How does a small protein hold on to a surface that is crowded with positive charge yet also carries greasy, aromatic patches? That is the problem posed by this site on the symmetrical bis(5'-nucleosyl)-tetraphosphatase from Clostridiaceae, an enzyme that splits dinucleoside tetraphosphates such as Ap4A. On the target, Lys16, Arg19, Lys55, Arg135 and Lys168 offer positive charge, while Tyr130, Tyr137 and Tyr165 offer broad rings to pack against. Glu17, Glu21 and Asp129 are mixed in, so a negative side chain on the binder can meet repulsion as well as attraction.

The target chain reads: MWSNEEILEYLKENLKESRYEHTLGVVKTAKALAKINGVDEEKAELAALIHDSAKNMHINSMKKMLEENFEQIDDIEEKTPQLLHGKVAAIIGKNIMGIEDEEILSAAAYHTTGKRNMTLLEKIIYIADYIEPNRVYPGVEELRKLTFEDLDKGVIVGIDNTIKYILKQGGLIHPNTIEARNYLIINGKGGLE

The binder is a minibinder of 63 residues. In the starting model, a run of acidic residues in its middle (Asp41, Asp43, Asp44, Asp46 and Asp47) faces the target's lysines and arginines, and its last helix, helix 4, lies against the tyrosines.

The starting binder reads: MTKLEEKKAAFEKKYGPEILAYVEKYLEEAKKSGRISPNADLDDLDDPPFAIAIFSFIDELQQ

In silico complex, binder last:
């Protein structure tokens, strides 16, 4: 398996500088969230490092890599191909970087859409992408505070913000995003009864 | 045309030249303040949190 230093060199060669800096911000945030939620900080660091590794890859290269690794491209992903980079990052992490931890690979794969029944690590990577220190948008400071107080509530708000944006633009909502939200509403710890 | 020029042309076609100019000014101000990478550009619009920030600002402009 590659060292973190080897992964960082790969990222410098394959990401534009803004994405590289975003990745470092996600690492910082994911480790902080992992610490307070009882998740292994080194697992959070590795998942954060790889999550965007395919972000600047050409769409046709992403599709080819998915097909060669027997990964399906659904109808939503065909029309919204920017969603593919998470799954491609998992392939890169496994096949090139030698990462065998399926939870780390899954956190990268589904950081774009979420999924039903996310683990703590998967939730951490999903929301760290939205609140890392370089993010600037209305309400981000409130979302940071909420997320550190209650991870599940933070993730729900992050999903809501994405859905609201998609609806405003008239775009497609991936079913995984709906399933992630519904699962958290029904089963999330933030809704203590 | 470069990748950036193609992206700017597509953005301008969708939103108009005034919104493009305003988004570019916002990006430059955010870079100067250290809030975003000095290498950020319109290419980052396929990233939902970045797009949310820009389009929230565009909505305020159009009011």
């Amino acid at each position: 398996m590659w060292s973190n230093e080897e992964i960082l060199e790969y990222l410098k060669e394959n990401l534009k500088e803004s994405r590289y800096e975003h990745t470092l911000g996600v690492v910082k945030t994911a480790k902080a969230l992992a610490k307070i939620n009882g998740v292994d900080e080194e697992k959070a660091e590795l998942a954060a490092l790889i999550h965007d590794s395919a972000k600047n890859m050409h769409i046709n290269s992403m599709k080819k890599m998915l097909e060669e690794n027997f990964e399906q491209i659904d109808d939503i992903e065909e029309k919204t191909p920017q969603l593919l980079h998470g799954k491609v990052a998992a392939i890169i992490g496994k096949n090139i970087m030698g990462i065998e931890d399926e939870e780390i690979l899954s956190a990268a794969a589904y950081h774009t859409t979420g999924k039903r029944n996310m683990t703590l690590l998967e939730k951490i990577i999903y929301i760290a992408d939205y609140i890392e220190p370089n993010r600037v948008y209305p309400g981000v400071e409130e979302l940071r505070k909420l997320t550190f107080e209650d991870l599940d509530k933070g993730v729900i708000v992050g999903i809501d913000n994405t859905i609201k944006y998609i609806l405003k633009q008239g775009g497609l909502i991936h079913p995984n995003t709906i399933e992630a939200r519904n699962y958290l509403i029904i089963n999330g710890k933030g809704g203590l009864e | 045309m470069t990748k950036l020029e193609e992206k700017k042309a597509a953005f301008e076609k969708k939103y108009g030249p005034e919104i493009l100019a305003y988004v570019e000014k916002y990006l430059e101000e955010a870079k100067k303040s250290g809030r975003i990478s000095p290498n950020a550009d319109l290419d980052d619009l396929d990233d939902p949190p970045f797009a949310i920030a820009i389009f929230s600002f565009i909505d305020e402009l159009q009011q």

Every structure and every outcome described here is computed by a model, and none has been tested in the laboratory. Each variant is compared with the parent sequence, meaning the best design up to that point.

What happens when Asp46, at the acidic end of binder helix 3, loses its charge through Asp46Asn? The variant is predicted to bind about as well as the parent sequence, which stays as it is. In the parent, Asp46 forms a salt bridge with target Lys55 and packs against target Gln82. The model of the variant is too uncertain to show what Asn46 does instead, so the contacts do not explain why the ranking holds level.

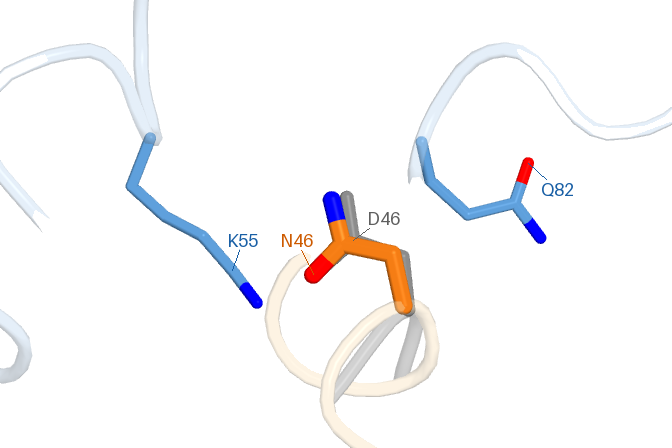
Asp46Asn, with the old side chain in gray, the new one in orange and target residues Lys55 and Gln82 in blue. Only one of the repeated predictions is pictured each time, with dashes for its possible hydrogen bonds; the discussion ignores those that don't recur across predictions.

Can the small Ala53, in the middle of binder helix 4, usefully be replaced by the largest side chain, as in Ala53Trp? This substitution is predicted to strengthen binding by a large margin, and it becomes part of the parent sequence. Ala53 touches only target Tyr137, whereas Trp53 packs on both Val136 and Tyr137. Elsewhere, binder Lys14 gains a hydrogen bond to target Gln169 and the backbone of Asp46 gains one to Lys55, while Arg35 gives up its packing on Val136. The likely reason for the gain is size: a broad aromatic ring covers more of this greasy patch than a methyl group can.

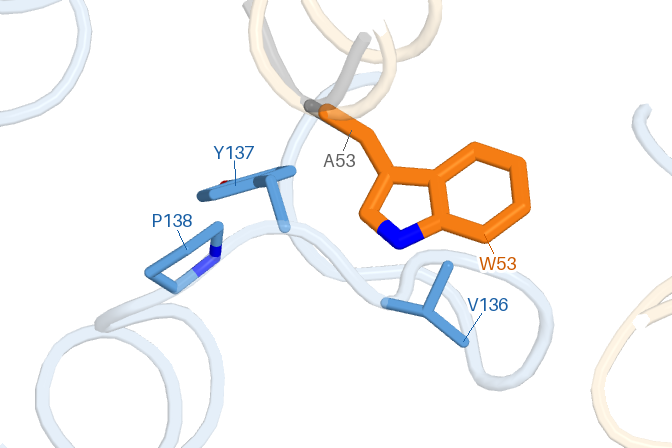
Ala53Trp beside target residues Val136, Tyr137 and Pro138.

Next to Asp46 sits Asp47, in the loop leading to helix 4. Does it need its charge, or will the flexible, greasy methionine of Asp47Met serve? The variant ranks far lower, and the parent sequence keeps its aspartate. Asp47 forms salt bridges with target Arg19 and Arg135 and packs on Arg19, although it also lies near the like-charged Asp129. No dependable placement emerges for Met47. An uncharged side chain cannot pair with two arginines, which probably accounts for much of the loss.

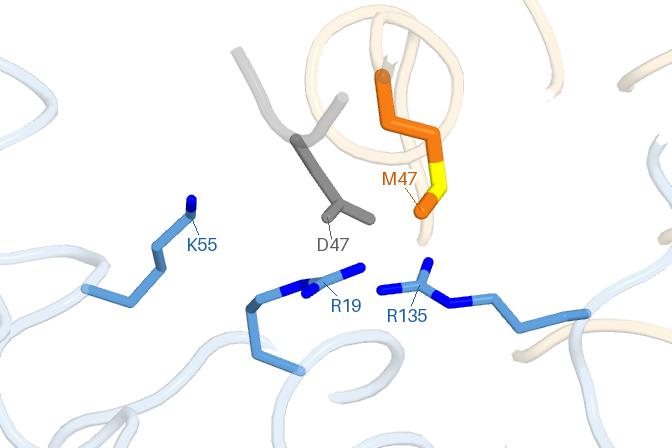
Asp47Met laid onto the parent's pose, with target residues Arg19, Lys55 and Arg135.

What if two acidic positions change together, Asp46Glu lengthening one side chain and Asp59Leu removing the charge from another, near the end of helix 4? The pair is expected to be a far weaker binder, so neither substitution is kept. In the parent, Asp46 has a salt bridge and a backbone hydrogen bond to target Lys55 and packs on Gln82, while Asp59 has a salt bridge with target Lys168. The variant's interface cannot be read with confidence. Leucine cannot replace the charge pairing with Lys168, which may contribute, but the two effects cannot be separated here.

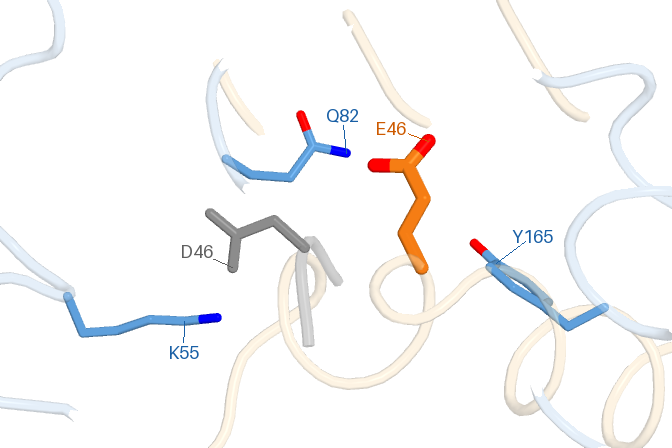
Asp46Glu laid onto the parent's pose, with target residues Lys55, Gln82 and Tyr165.

Is it the ring of Trp53 that matters, or would any greasy side chain do, such as the branched one in Trp53Ile? By the score, the isoleucine variant is far inferior, and tryptophan stays. Trp53 packs on target Val136 and Tyr137, and the model gives no trustworthy position for Ile53. Since isoleucine is greasy too, the inference is that position 53 wants the breadth of an aromatic ring and not just an oily character.

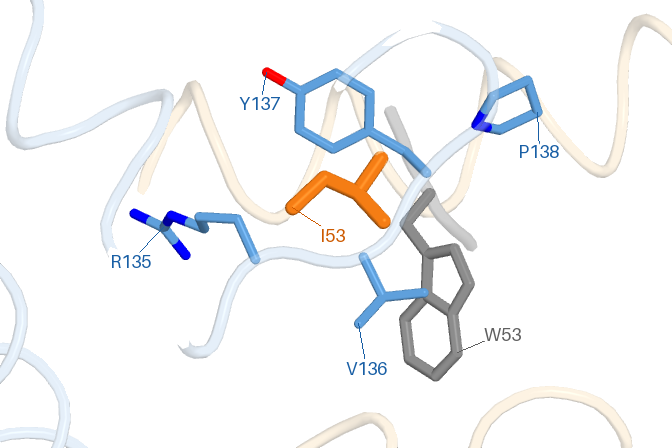
Trp53Ile beside target residues Arg135, Val136, Tyr137 and Pro138.

Further along helix 4, how does the binder respond to a joint change, Phe55Leu swapping a ring for a smaller greasy chain and Asp59Glu lengthening an acid? Together they are expected to help, and both are carried into the parent sequence. Phe55 packs on target Tyr165 and Gln169; Leu55 packs on Lys168 instead. Glu59 keeps the salt bridge with Lys168 that Asp59 has. Around them, Pro48 gains packing on Tyr165, but Asp46 loses its salt bridge with Lys55 and its packing on Gln82, and Ile52 loses its contact with Asn161. Keeping the negative charge at 59 fits the pairing with Lys168, but how the gain divides between the two substitutions is unknown.

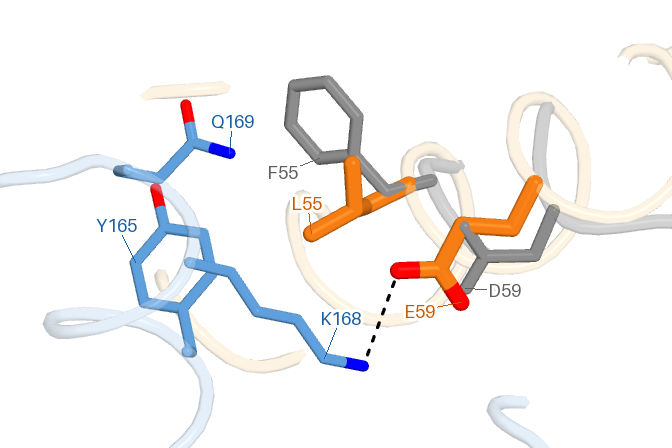
Phe55Leu and Asp59Glu, with target residues Tyr165, Lys168 and Gln169.

Lys14, on binder helix 1, reaches target Gln169 from the other side of the interface. Does reversing its charge, with Lys14Glu, matter? The variant ranks about level with the parent sequence, which is left unchanged. Lys14 has a hydrogen bond to Gln169, while Glu14 only grazes it. Ser37 gains packing on target Ser18, but Asn39 loses a hydrogen bond to Glu21 and Asp44 loses one to Ser18. The level result suggests that the single polar contact at position 14 carries little weight.

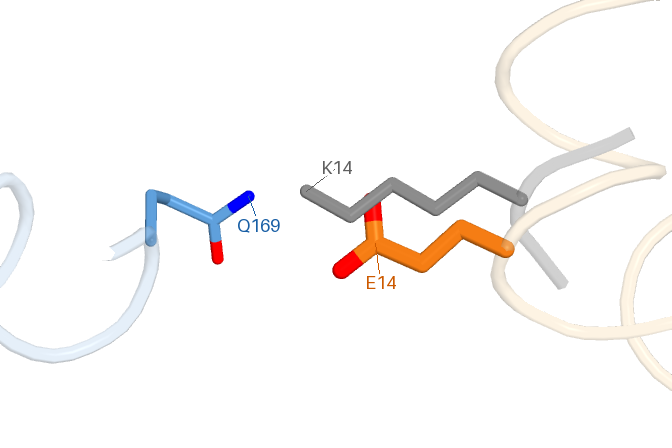
Lys14Glu beside target residue Gln169.

And if the same residue becomes a large greasy ring, as in Lys14Phe? This substitution is predicted to weaken binding. Phe14 finds no lasting contact on the target, so the hydrogen bond to Gln169 goes unreplaced. Asn39 also loses its packing on Ser18 and its hydrogen bond to Glu21, and Asp44 loses its bond to Ser18, although Ser37, Asp46 and Ile52 gain packing on Ser18, Gln82 and Asn161 respectively. A plausible reason is that a greasy ring with nothing to pack on suits this position less well than a polar chain. Lysine remains.

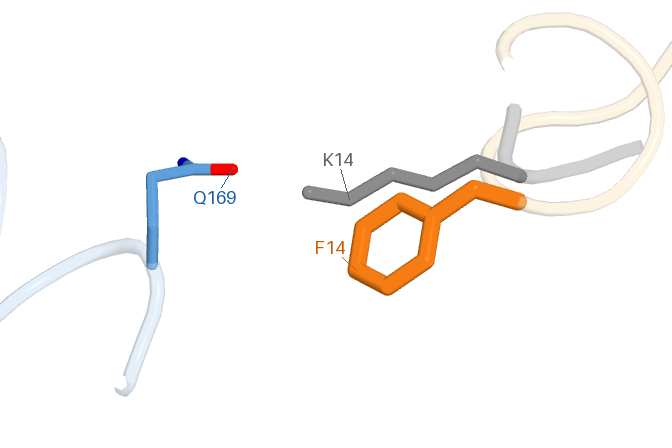
Lys14Phe beside target residue Gln169.

What follows from adding a charge at one loop position and removing it from another, with Asn39Glu and Asp47Asn together? The pair is expected to hurt badly, and the parent sequence stands. Asn39 hydrogen-bonds to target Glu17 and Glu21 and packs on Glu17 and Ser18; Asp47 has its salt bridges with Arg19 and Arg135. Neither new side chain can be placed reliably. Both changes plausibly work against the local charge, setting Glu39 near two target glutamates and leaving the arginines without a partner at 47, but the blame cannot be shared out between them.

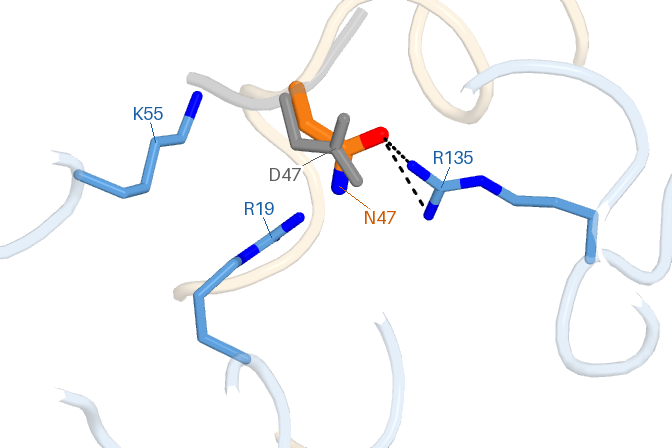
Asp47Asn beside target residues Arg19, Lys55 and Arg135.

Ile52 sits on helix 4 between two target tyrosines. Could a polar side chain of similar length work there, as in Ile52Gln? By the score, this variant is far inferior, and isoleucine stays. Ile52 packs on Tyr137 and Tyr165, while the contacts of Gln52 cannot be determined with any confidence. The likely cause is polarity: glutamine's amide is costly to bury against aromatic rings.

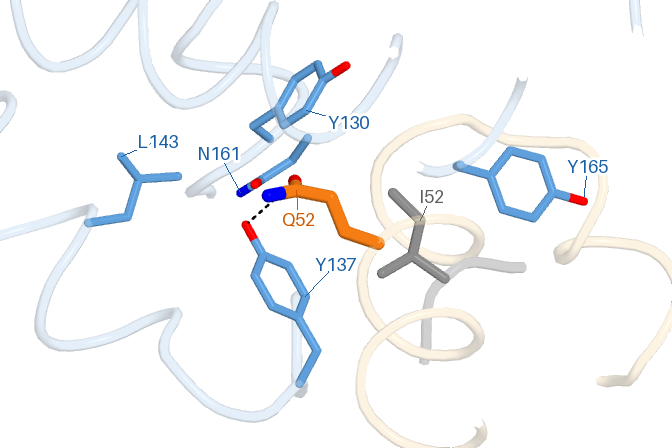
Ile52Gln beside target residues Tyr130, Tyr137, Leu143, Asn161 and Tyr165.

If position 52 stays greasy and only the branching moves, as in Ile52Leu, is anything different? The variant ranks lower, though the drop is smaller than with glutamine, and the parent sequence is kept. Leu52 still packs on Tyr137 but trades Tyr165 for Asn161. Asp46 regains its salt bridge with Lys55, while Asp47 loses its packing on Arg19. Since the two side chains are equally large and greasy, shape is the probable difference.

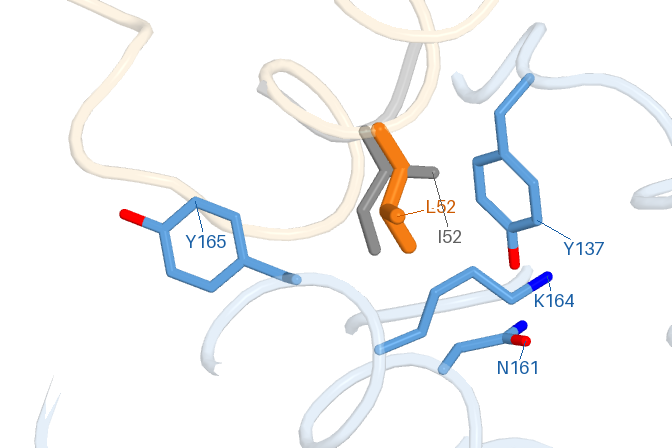
Ile52Leu beside target residues Tyr137, Asn161, Lys164 and Tyr165.

How much length does Leu55 need, if Leu55Val trims it slightly? The shorter variant is expected to be a far weaker binder, and leucine is retained. Leu55 packs on target Lys168; for Val55, no contact can be assigned with confidence. Valine's shorter reach may be the reason.

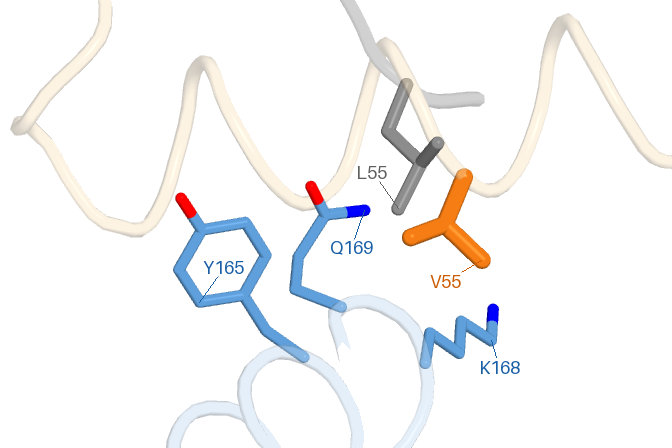
Leu55Val laid onto the parent's pose, with target residues Tyr165, Lys168 and Gln169.

What of two residues at the margin of the interface, changed together as Tyr15Val on helix 1 and Arg35Phe in the loop before the acidic run? Jointly they are predicted to weaken binding severely, so both original residues stay. Tyr15 makes only slight contact with target Gln169, as Arg35 does with Asn134 and Val136, and the variant's pose is too uncertain to interpret. Such light contacts do not explain so large a loss, nor can either substitution be singled out.

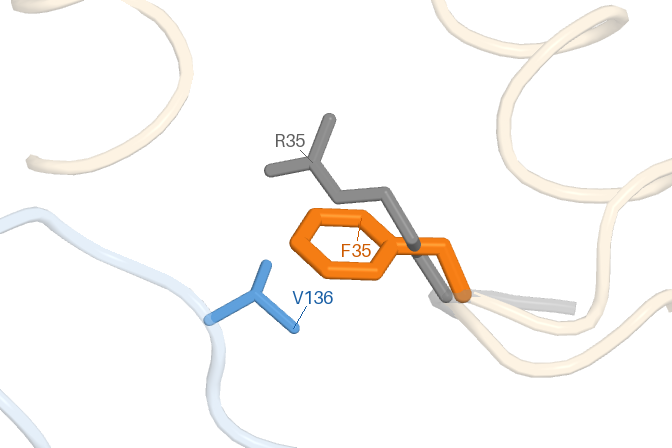
Arg35Phe beside target residue Val136.

Pro48 opens helix 4 and leans on target Tyr165. Does a larger, more flexible greasy residue do the job differently, as in Pro48Ile? The variant ranks higher, and isoleucine enters the parent sequence. Ile48 keeps the packing on Tyr165 and adds Thr162. Nearby, Asp46 packs on Gln82 again and Ile52 on Asn161. The extra greasy surface is a reasonable explanation.

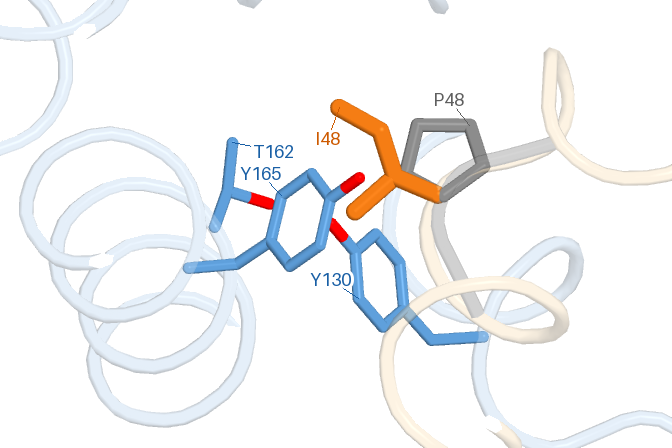
Pro48Ile beside target residues Tyr130, Thr162 and Tyr165.

Is it the bulk at position 48 that counts, or is a minimal side chain enough, as in Ile48Ala? The alanine variant is expected to be far weaker, and isoleucine is kept. Ala48 still touches Tyr165 but no longer Thr162. Asp46 loses its packing on Gln82, and Leu55 shifts from Lys168 to Gln169. Lost bulk is the likeliest reason, since alanine is smaller than both proline and isoleucine.

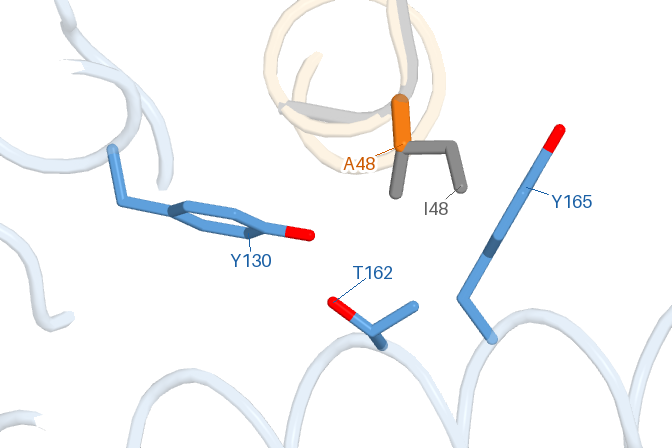
Ile48Ala beside target residues Tyr130, Thr162 and Tyr165.

The best design overall therefore carries Pro48Ile, Ala53Trp, Phe55Leu and Asp59Glu, and by the score it is far superior to the starting binder.

Its full chain reads: MTKLEEKKAAFEKKYGPEILAYVEKYLEEAKKSGRISPNADLDDLDDIPFAIWILSFIEELQQ

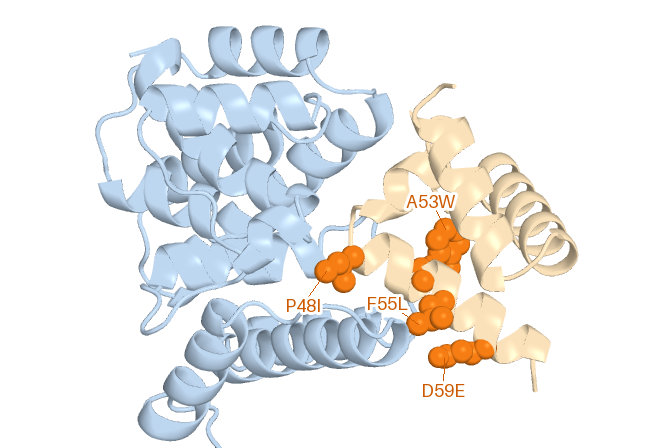
The whole final complex, with the target in pale blue, the binder in pale orange and the side chains that differ from the start as orange spheres.

What, then, does this target want from a binder? The predictions favor a greasy helix 4 set against the tyrosines. Position 53 wants a broad aromatic ring over Val136 and Tyr137, since both alanine and isoleucine fare far worse than tryptophan. Position 52 wants isoleucine: leucine costs something and glutamine much more. Position 48 rewards bulk near Thr162 and Tyr165, and position 55 favors leucine over valine, while the exchange of phenylalanine for leucine was only tried alongside a change at 59.

Around that greasy core, the predictions favor negative charge facing the target's lysines and arginines. Asp47, between Arg19 and Arg135, looks the most important of the acids tested, because methionine there is expected to hurt badly and asparagine does so as part of a pair. An acid at 59 can pair with Lys168, and either length does so; leucine there appears only in a failing pair. Position 46 is less clear, since asparagine is tolerated and glutamate was tested only in company. Asp41, Asp43 and Asp44 also face Lys16 in the final model, but they were never varied.

What is best avoided is a polar side chain between the tyrosines, a small one at 48 or 53, and a greasy one at 14, where lysine and glutamate rank alike. Adding negative charge at 39, close to Glu17 and Glu21, also looks risky, though that doubt rests on a paired change.